# Designing a nanobody against a RelE/StbE family toxin

Target, a type II toxin-antitoxin mRNA interferase from the Patescibacteria group: MHLRTLTVRLKMSSIKSKRIEFTNLFNKQRDSAPLDVKIAFRDALELFLEHPTHAALRNHTLAGKYAGVHSIDVTADWRALYRKESEQIIFVALGTHAELYG

Starting nanobody, the first working design: QVQLQESGGGLVQAGGSLRLSCAASGQTSSLRRMGWFRQAPGKEREFVALIHLSFDDTYYADSVQGRFTISRDNAETTVYLQMNSLKPEDTAVYYCAAATFRVGGYYGDYDYWGQGTQVTVSS

Modelled complex:
Amino acid sequence: MHLRTLTVRLKMSSIKSKRIEFTNLFNKQRDSAPLDVKIAFRDALELFLEHPTHAALRNHTLAGKYAGVHSIDVTADWRALYRKESEQIIFVALGTHAELYG
Amino acid sequence: QVQLQESGGGLVQAGGSLRLSCAASGQTSSLRRMGWFRQAPGKEREFVALIHLSFDDTYYADSVQGRFTISRDNAETTVYLQMNSLKPEDTAVYYCAAATFRVGGYYGDYDYWGQGTQVTVSS
Repeated sequence: MHLRTLTVRLKMSSIKSKRIEFTNLFNKQRDSAPLDVKIAFRDALELFLEHPTHAALRNHTLAGKYAGVHSIDVTADWRALYRKESEQIIFVALGTHAELYG
Repeated sequence: QVQLQESGGGLVQAGGSLRLSCAASGQTSSLRRMGWFRQAPGKEREFVALIHLSFDDTYYADSVQGRFTISRDNAETTVYLQMNSLKPEDTAVYYCAAATFRVGGYYGDYDYWGQGTQVTVSS
């Protein structure tokens, strides 16, 4: 896993047509996160739903063992990871850069 | 520009209830979150409760969980704080705050603040 990843553009129309799901792991990580991170994730999710390719999200595909996983920024240090499937977007992890990639 | 006006503060006996209101006016369509903070004498301002206006998710400080309820009016950008089972330690100036989304950052600093309303809980 690289600390620097290439940014991959995500189609806005694809996001609008898909369900948003959260794994049990994601929910556990969200529930244990600091309060301001929980709030920031809702802000990031709103932006993601409206403008998934917005520069502030740094939405991009990960490589290596995370192939097929996408990353968006939640705060300066926190990231949310998701998979894009034909009918749904599945958020699979929430953590700091060090926790997820370290 | 957004203006916030709090109301509903006052003096109440321990165990009592108060309902605070915060009416937002101006360019309110840009608001993403609204919430309540409080500051007691000699203490730092602390978070009380927040509602995310797009999802209606609510968040509470541990010290008020189960006693306070934040809600909003669907027709207007007005939020309420129902404060039940009040304790002397809830005595503070209560501030309404509102935030817009900021490009390039996900930290929700609050952009707009009311002038505050005093809540005093006597024993």

The site centres on a target helix running from nonpolar Leu35 and Ile39, past positive Arg42, to acidic Asp43, Glu46 and Glu50. Residues are numbered sequentially along each chain, without an antibody numbering scheme. All structures and outcomes here are computed predictions, untested by experiment.

## Design 1

Problem: Where does H52W stand relative to the working design in binding the target?

Solution: Level with it, by prediction, so the replacement is not kept. In the binder's CDR2, His52 lies against target Arg42 and hydrogen-bonds to Asp43. Tryptophan preserves both contacts and reaches Ile39, but the larger ring brings no evident benefit.

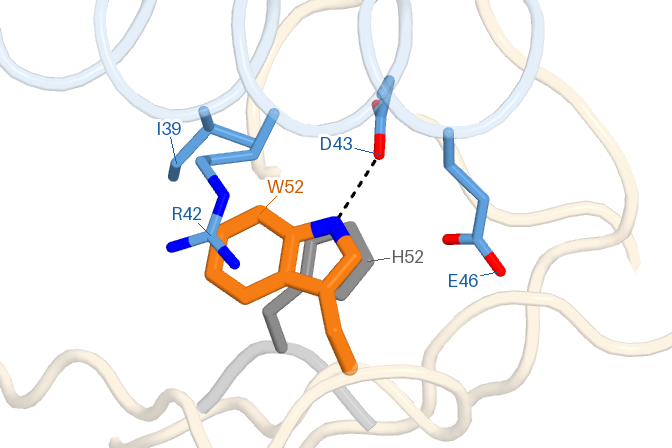
H52W beside target Ile39, Arg42, Asp43 and Glu46, with the old side chain gray, the new one orange and target residues blue. Here and below, any dashes link polar atoms that lie close in one sampled model; the description keeps to bonds found in a majority of the models.

## Design 2

Problem: Does Y59R + F101L damage binding?

Solution: It does; predicted binding suffers greatly, and the pair is dropped. The binder's CDR2 Tyr59 covers target Leu35 and Ile39, while CDR3 Phe101 meets Leu47. The variant cannot be placed reliably. Losing either aromatic ring from its nonpolar patch could be responsible.

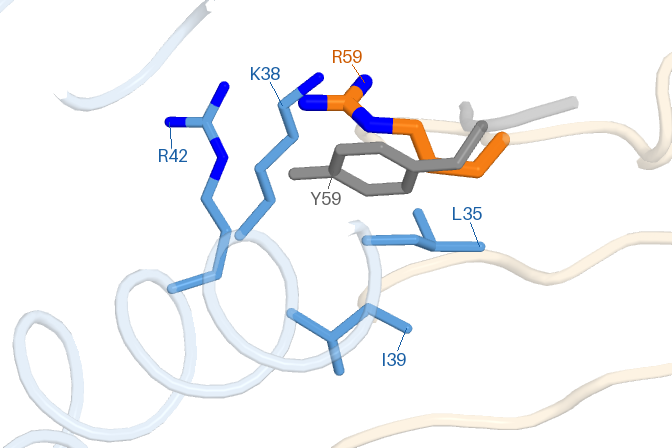
Y59R with target Leu35, Lys38, Ile39 and Arg42.

## Design 3

Problem: What is the call on V103Y + Y107D: keep, cut or indifferent?

Solution: Cut; predicted binding worsens. In the binder's CDR3, Val103 rests on target His54, and Tyr107 has no consistent partner. The variant's position is uncertain, so contacts cannot show whether the added bulk or the negative charge is at fault.

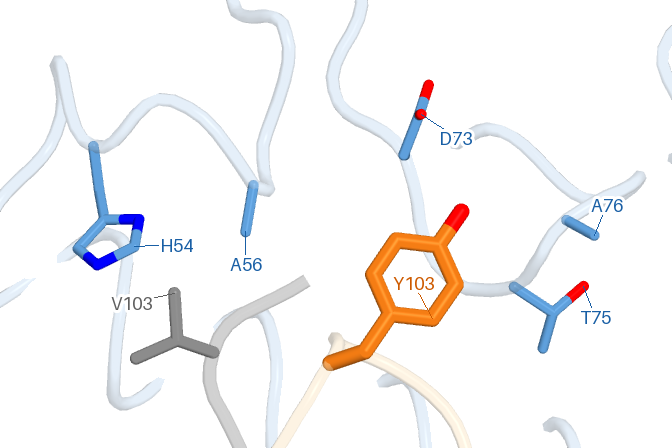
V103Y laid onto the earlier pose, with target His54, Ala56, Asp73, Thr75 and Ala76.

## Design 4

Problem: How does Y59M + G104S affect binding?

Solution: Very unfavourably, in the prediction, and both are discarded. The binder loses the Tyr59 ring over target Leu35 and Ile39, along with CDR3 Gly104, which only grazes Ala56. No dependable arrangement emerges. Tyr59's fuller contact makes it the likelier cause, though the pair cannot settle that.

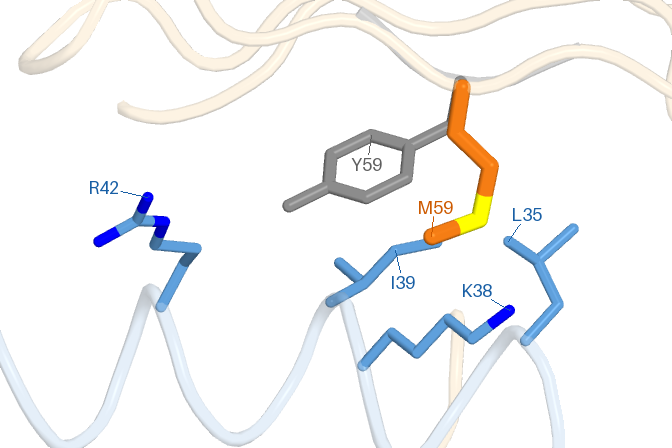
Y59M laid onto the earlier pose, with target Leu35, Lys38, Ile39 and Arg42.

## Design 5

Problem: Does R32W + R33Y improve or worsen binding?

Solution: It is predicted to worsen it sharply and is rejected. In the binder's CDR1, Arg32 forms salt bridges with target Glu46 and Glu50, while Arg33 pairs with Asp43 and touches Ile39. Neutral rings cannot supply that charge pairing, which may explain why the variant finds no convincing placement.

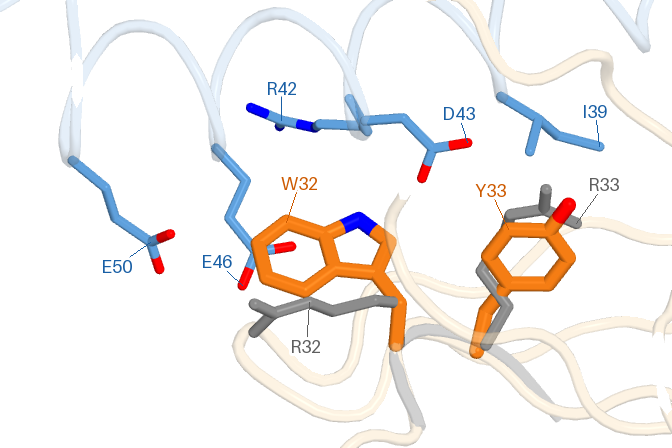
R32W + R33Y laid onto the earlier pose, with target Ile39, Arg42, Asp43, Glu46 and Glu50.

## Design 6

Problem: Where does F55Y + D57E stand against the working design?

Solution: Far behind in predicted binding, so it is set aside. In the binder's CDR2, Phe55 nestles among target Arg42, Leu45, Glu46 and Leu49, and Asp57 forms a salt bridge with Arg42. The variant's pose is unresolved. An extra hydroxyl or a longer acid looks conservative, but either might spoil a close fit.

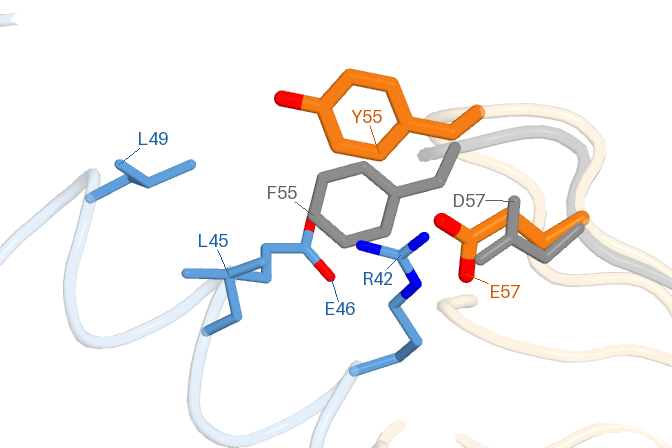
F55Y + D57E laid onto the earlier pose, with target Arg42, Leu45, Glu46 and Leu49.

## Design 7

Problem: Does Y107I damage binding?

Solution: It doesn't; predicted binding is stable, and the working design stays. Where the binder's Tyr107 has no lasting contact, isoleucine settles against target Leu35, Asp36 and Ile39. Binder Val103 also reaches Leu47. These added contacts yield no clear gain.

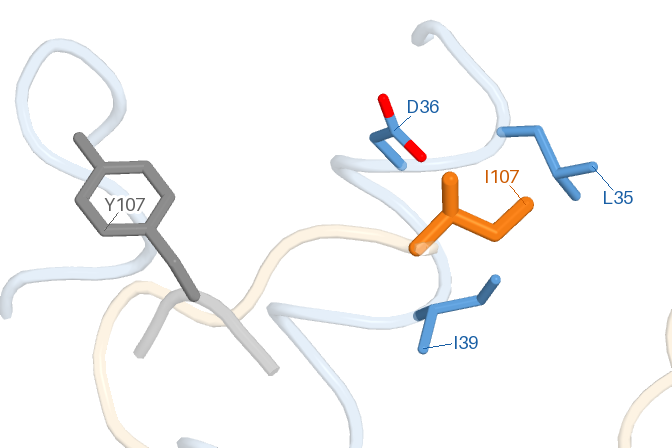
Y107I with target Leu35, Asp36 and Ile39, the old binder laid onto the new pose.

## Design 8

Problem: Keep, cut or indifferent on H52Y?

Solution: Keep; predicted binding improves greatly, making this the working design. Like histidine, the binder's Tyr52 contacts target Arg42 and hydrogen-bonds to Asp43. It also leans on Asp43 and adds a hydrogen bond to the Ile39 backbone. Tryptophan lacks that bond, suggesting that the reach of tyrosine's hydroxyl matters more than ring size.

The binder shifts too. Its Ser54 and Tyr59 gain contact with target Arg42, and its Arg102 with Asp43. Meanwhile, its Arg32 loses the Glu46 salt bridge, and its Phe55 leaves Arg42 and Leu45.

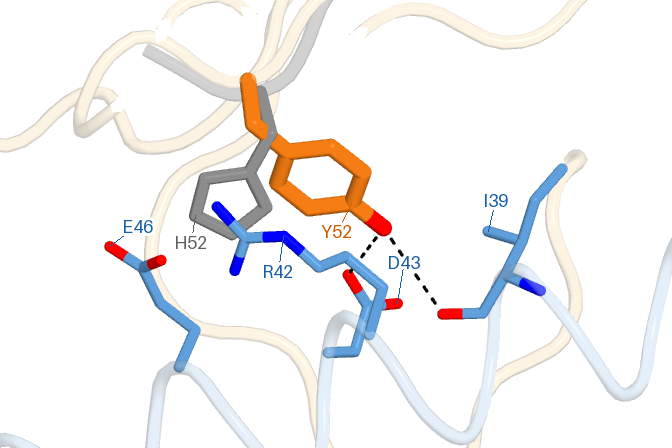
H52Y with target Ile39, Arg42, Asp43 and Glu46, the old binder laid onto the new pose.

## Design 9

Problem: What is the effect of Y59Q on binding?

Solution: Strongly unfavourable, by prediction, so tyrosine stays. The binder's Tyr59 now spans target Leu35, Ile39 and Arg42, and with glutamine no trustworthy pose appears. This lone replacement shows the position's importance: a flexible, polar side chain probably cannot stand in for the broad ring.

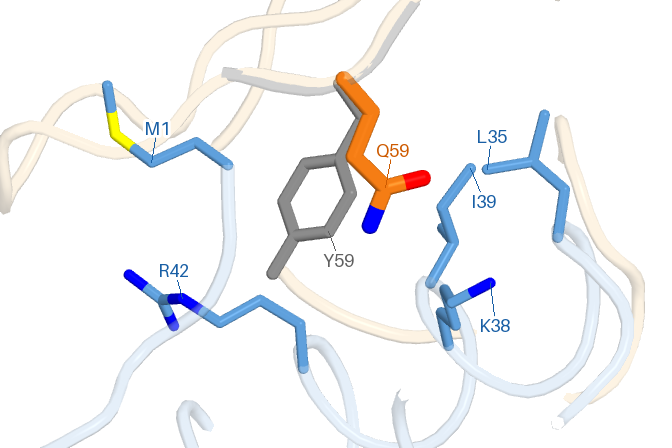
Y59Q laid onto the earlier pose, with target Met1, Leu35, Lys38, Ile39 and Arg42.

## Design 10

Problem: Does T58Y + Y59D improve or worsen binding?

Solution: It worsens predicted binding severely and is dropped. The binder's CDR2 Thr58 only brushes target Met1, whereas Tyr59 covers Leu35, Ile39 and Arg42. The variant's placement is unreliable. Aspartate probably suits the nonpolar patch poorly despite nearby positive charges, and a tyrosine next door does not rescue it.

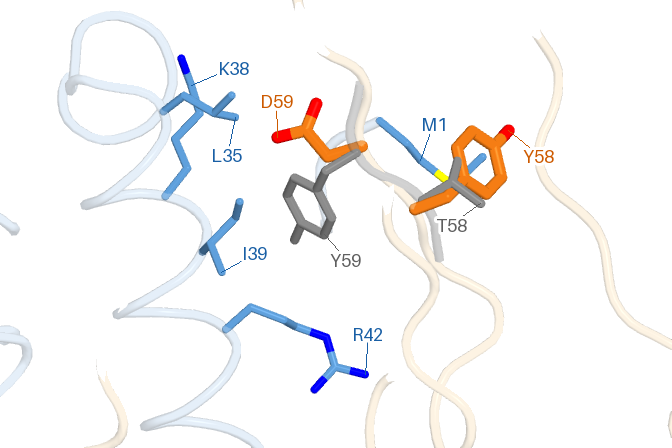
T58Y + Y59D laid onto the earlier pose, with target Met1, Leu35, Lys38, Ile39 and Arg42.

## Design 11

Problem: Where does T58L + Y59M stand against the working design?

Solution: Far behind in modelled binding, so neither is kept. Binder Leu58 finds no regular partner, and Met59 merely skims target Leu3, Leu35, Lys38, Ile39 and Arg42. The binder shifts, gaining some contacts but losing others, including its Ser54 hydrogen bond to target Arg42. Nonpolar character alone seems insufficient at position 59, though Leu58 may contribute.

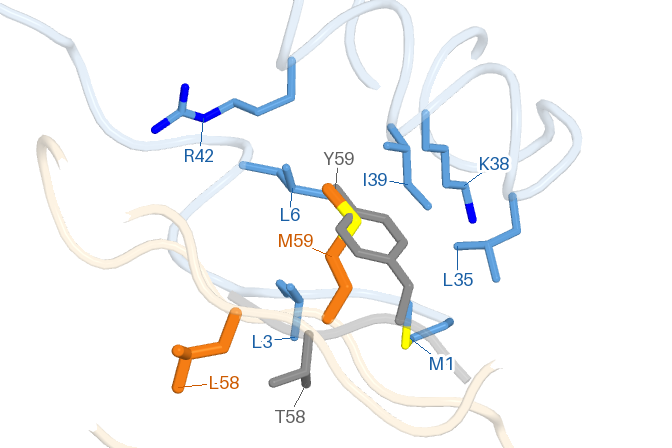
T58L + Y59M with target Met1, Leu3, Leu6, Leu35, Lys38, Ile39 and Arg42.

## Design 12

Problem: Does R32K + S54R damage binding?

Solution: It doesn't; predicted binding improves, and the pair enters the working design. Binder Lys32 keeps arginine's contact with target Glu46 and salt bridge to Glu50. In CDR2, Arg54 trades serine's hydrogen bonds to target Arg42 and Glu46 for salt bridges with Glu46 and Glu50, and lies along Leu49. This charge matching plausibly explains the gain, although neither replacement is tried alone.

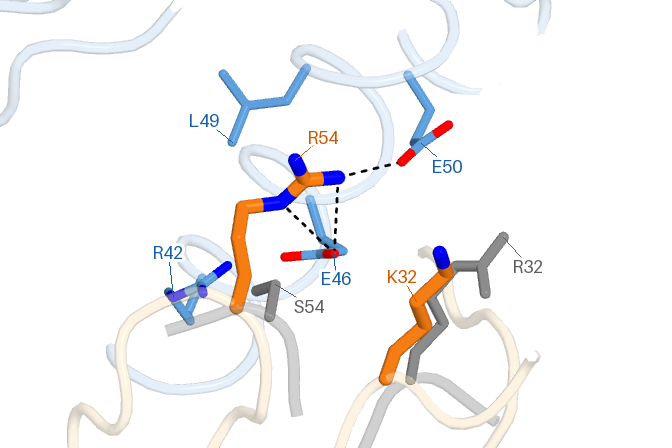
R32K + S54R with target Arg42, Glu46, Leu49 and Glu50.

## Design 13

Problem: What is the call on G105K: keep, cut or indifferent?

Solution: Indifferent; predicted binding is flat, and glycine stays. The binder's CDR3 Gly105 grazes target Ala40. Lysine only brushes Asp43, while binder Tyr106 gains contact with Ala40. With no salt bridge formed, the added charge appears to do little.

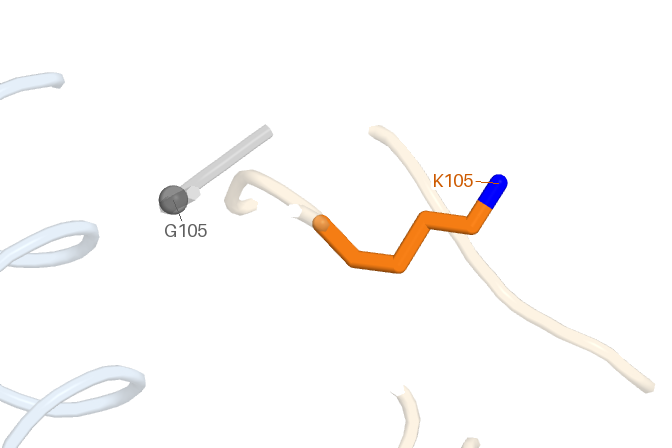
G105K with the old binder laid onto the new pose and no target residue close enough to draw.

## Design 14

Problem: How does G104D affect binding?

Solution: The predicted effect is neutral, and it is not adopted. Binder Gly104 lightly touches target Val74 and Thr75. Aspartate holds no contact, and binder Val103 loses Ala56. This edge of the interface seems to tolerate small losses.

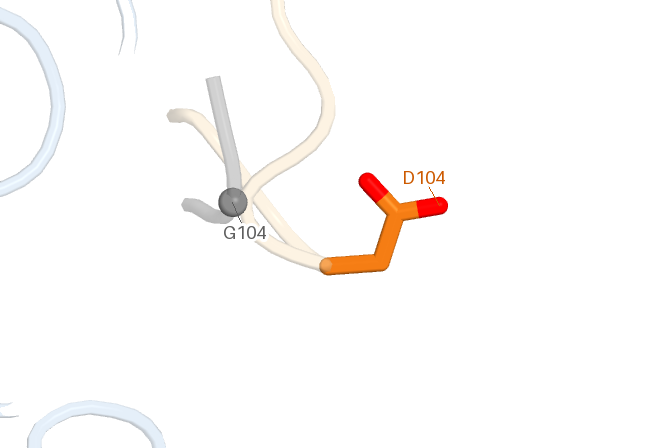
G104D with the old binder laid onto the new pose and no target residue within drawing range.

## Design 15

Problem: Does D56S + G104S improve or worsen binding?

Solution: Neither; it looks neutral in the prediction, so the working design stands. The binder's CDR2 Asp56 has marginal contact with target Met1, as Gly104 does with Val74 and Thr75. Neither serine engages the target consistently. Tolerance of Ser104 here points toward Y59M as the trouble in design 4, although the surrounding sequence differs.

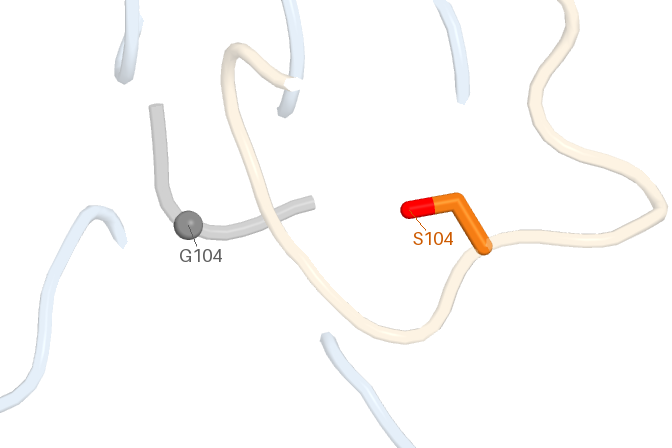
G104S with the old binder laid onto the new pose and no target residue near enough to show.

## Design 16

Problem: Where does K32R + Y107R stand against the working design?

Solution: Ahead in predicted binding, and both are kept. The binder's restored Arg32 forms salt bridges with target Glu46 and Glu50, where lysine pairs only with Glu50. Binder Tyr107, by now resting on target Asp36 and Ile39, gives way to an arginine that contacts Leu35 and holds Asp36 through a salt bridge and a backbone hydrogen bond. Binder Tyr106 also meets Asp36, while Tyr59 loses Ile39. Either new salt bridge could underlie the gain.

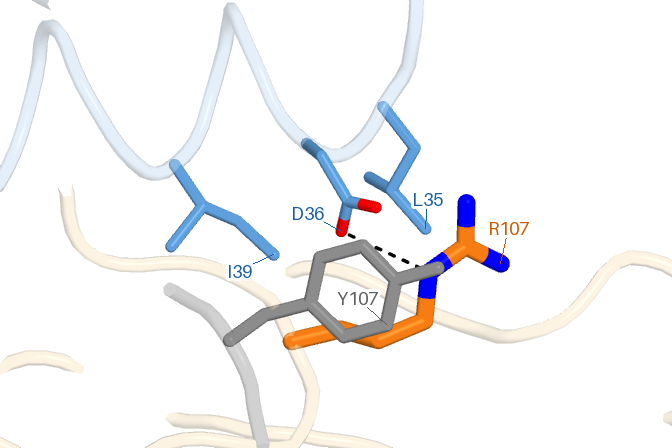
Y107R with target Leu35, Asp36 and Ile39.

## What this target wants

Design 16 is the best overall: QVQLQESGGGLVQAGGSLRLSCAASGQTSSLRRMGWFRQAPGKEREFVALIYLRFDDTYYADSVQGRFTISRDNAETTVYLQMNSLKPEDTAVYYCAAATFRVGGYRGDYDYWGQGTQVTVSS

It differs from the start by H52Y + S54R + Y107R, with a confidently modelled interface and far better predicted binding.

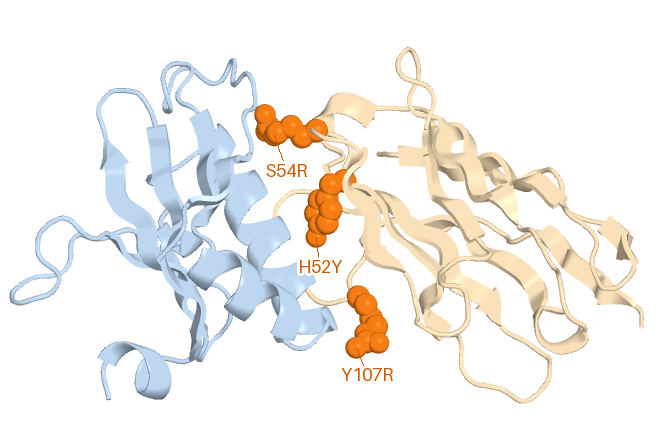
The whole final complex, target pale blue and binder pale orange, with side chains that differ from the start as orange spheres.

The predictions favour positive side chains that reach the helix's acids: binder Arg32 and Arg54 at target Glu46 and Glu50, Arg33 at Asp43, and Arg107 at Asp36. Binder Asp57 supplies the opposite charge for target Arg42.

They also favour particular rings. Binder Tyr52, which hydrogen-bonds to target Asp43 and the Ile39 backbone, gives the clearest single gain. Binder Tyr59 covers Leu35, Lys38 and Arg42, and every design replacing it fares far worse. Further nonpolar contact comes from binder Phe55 at target Val8 and Leu49, Phe101 around Leu47, and framework Phe47 and Leu50 at Leu35 and Ile39, respectively.

The predictions argue against losing Tyr59, swapping both CDR1 arginines for aromatics, or combining F55Y with D57E or V103Y with Y107D. The replacements tried at binder positions 56, 104 and 105 offer no gain, so added charge looks useful only where it meets a partner.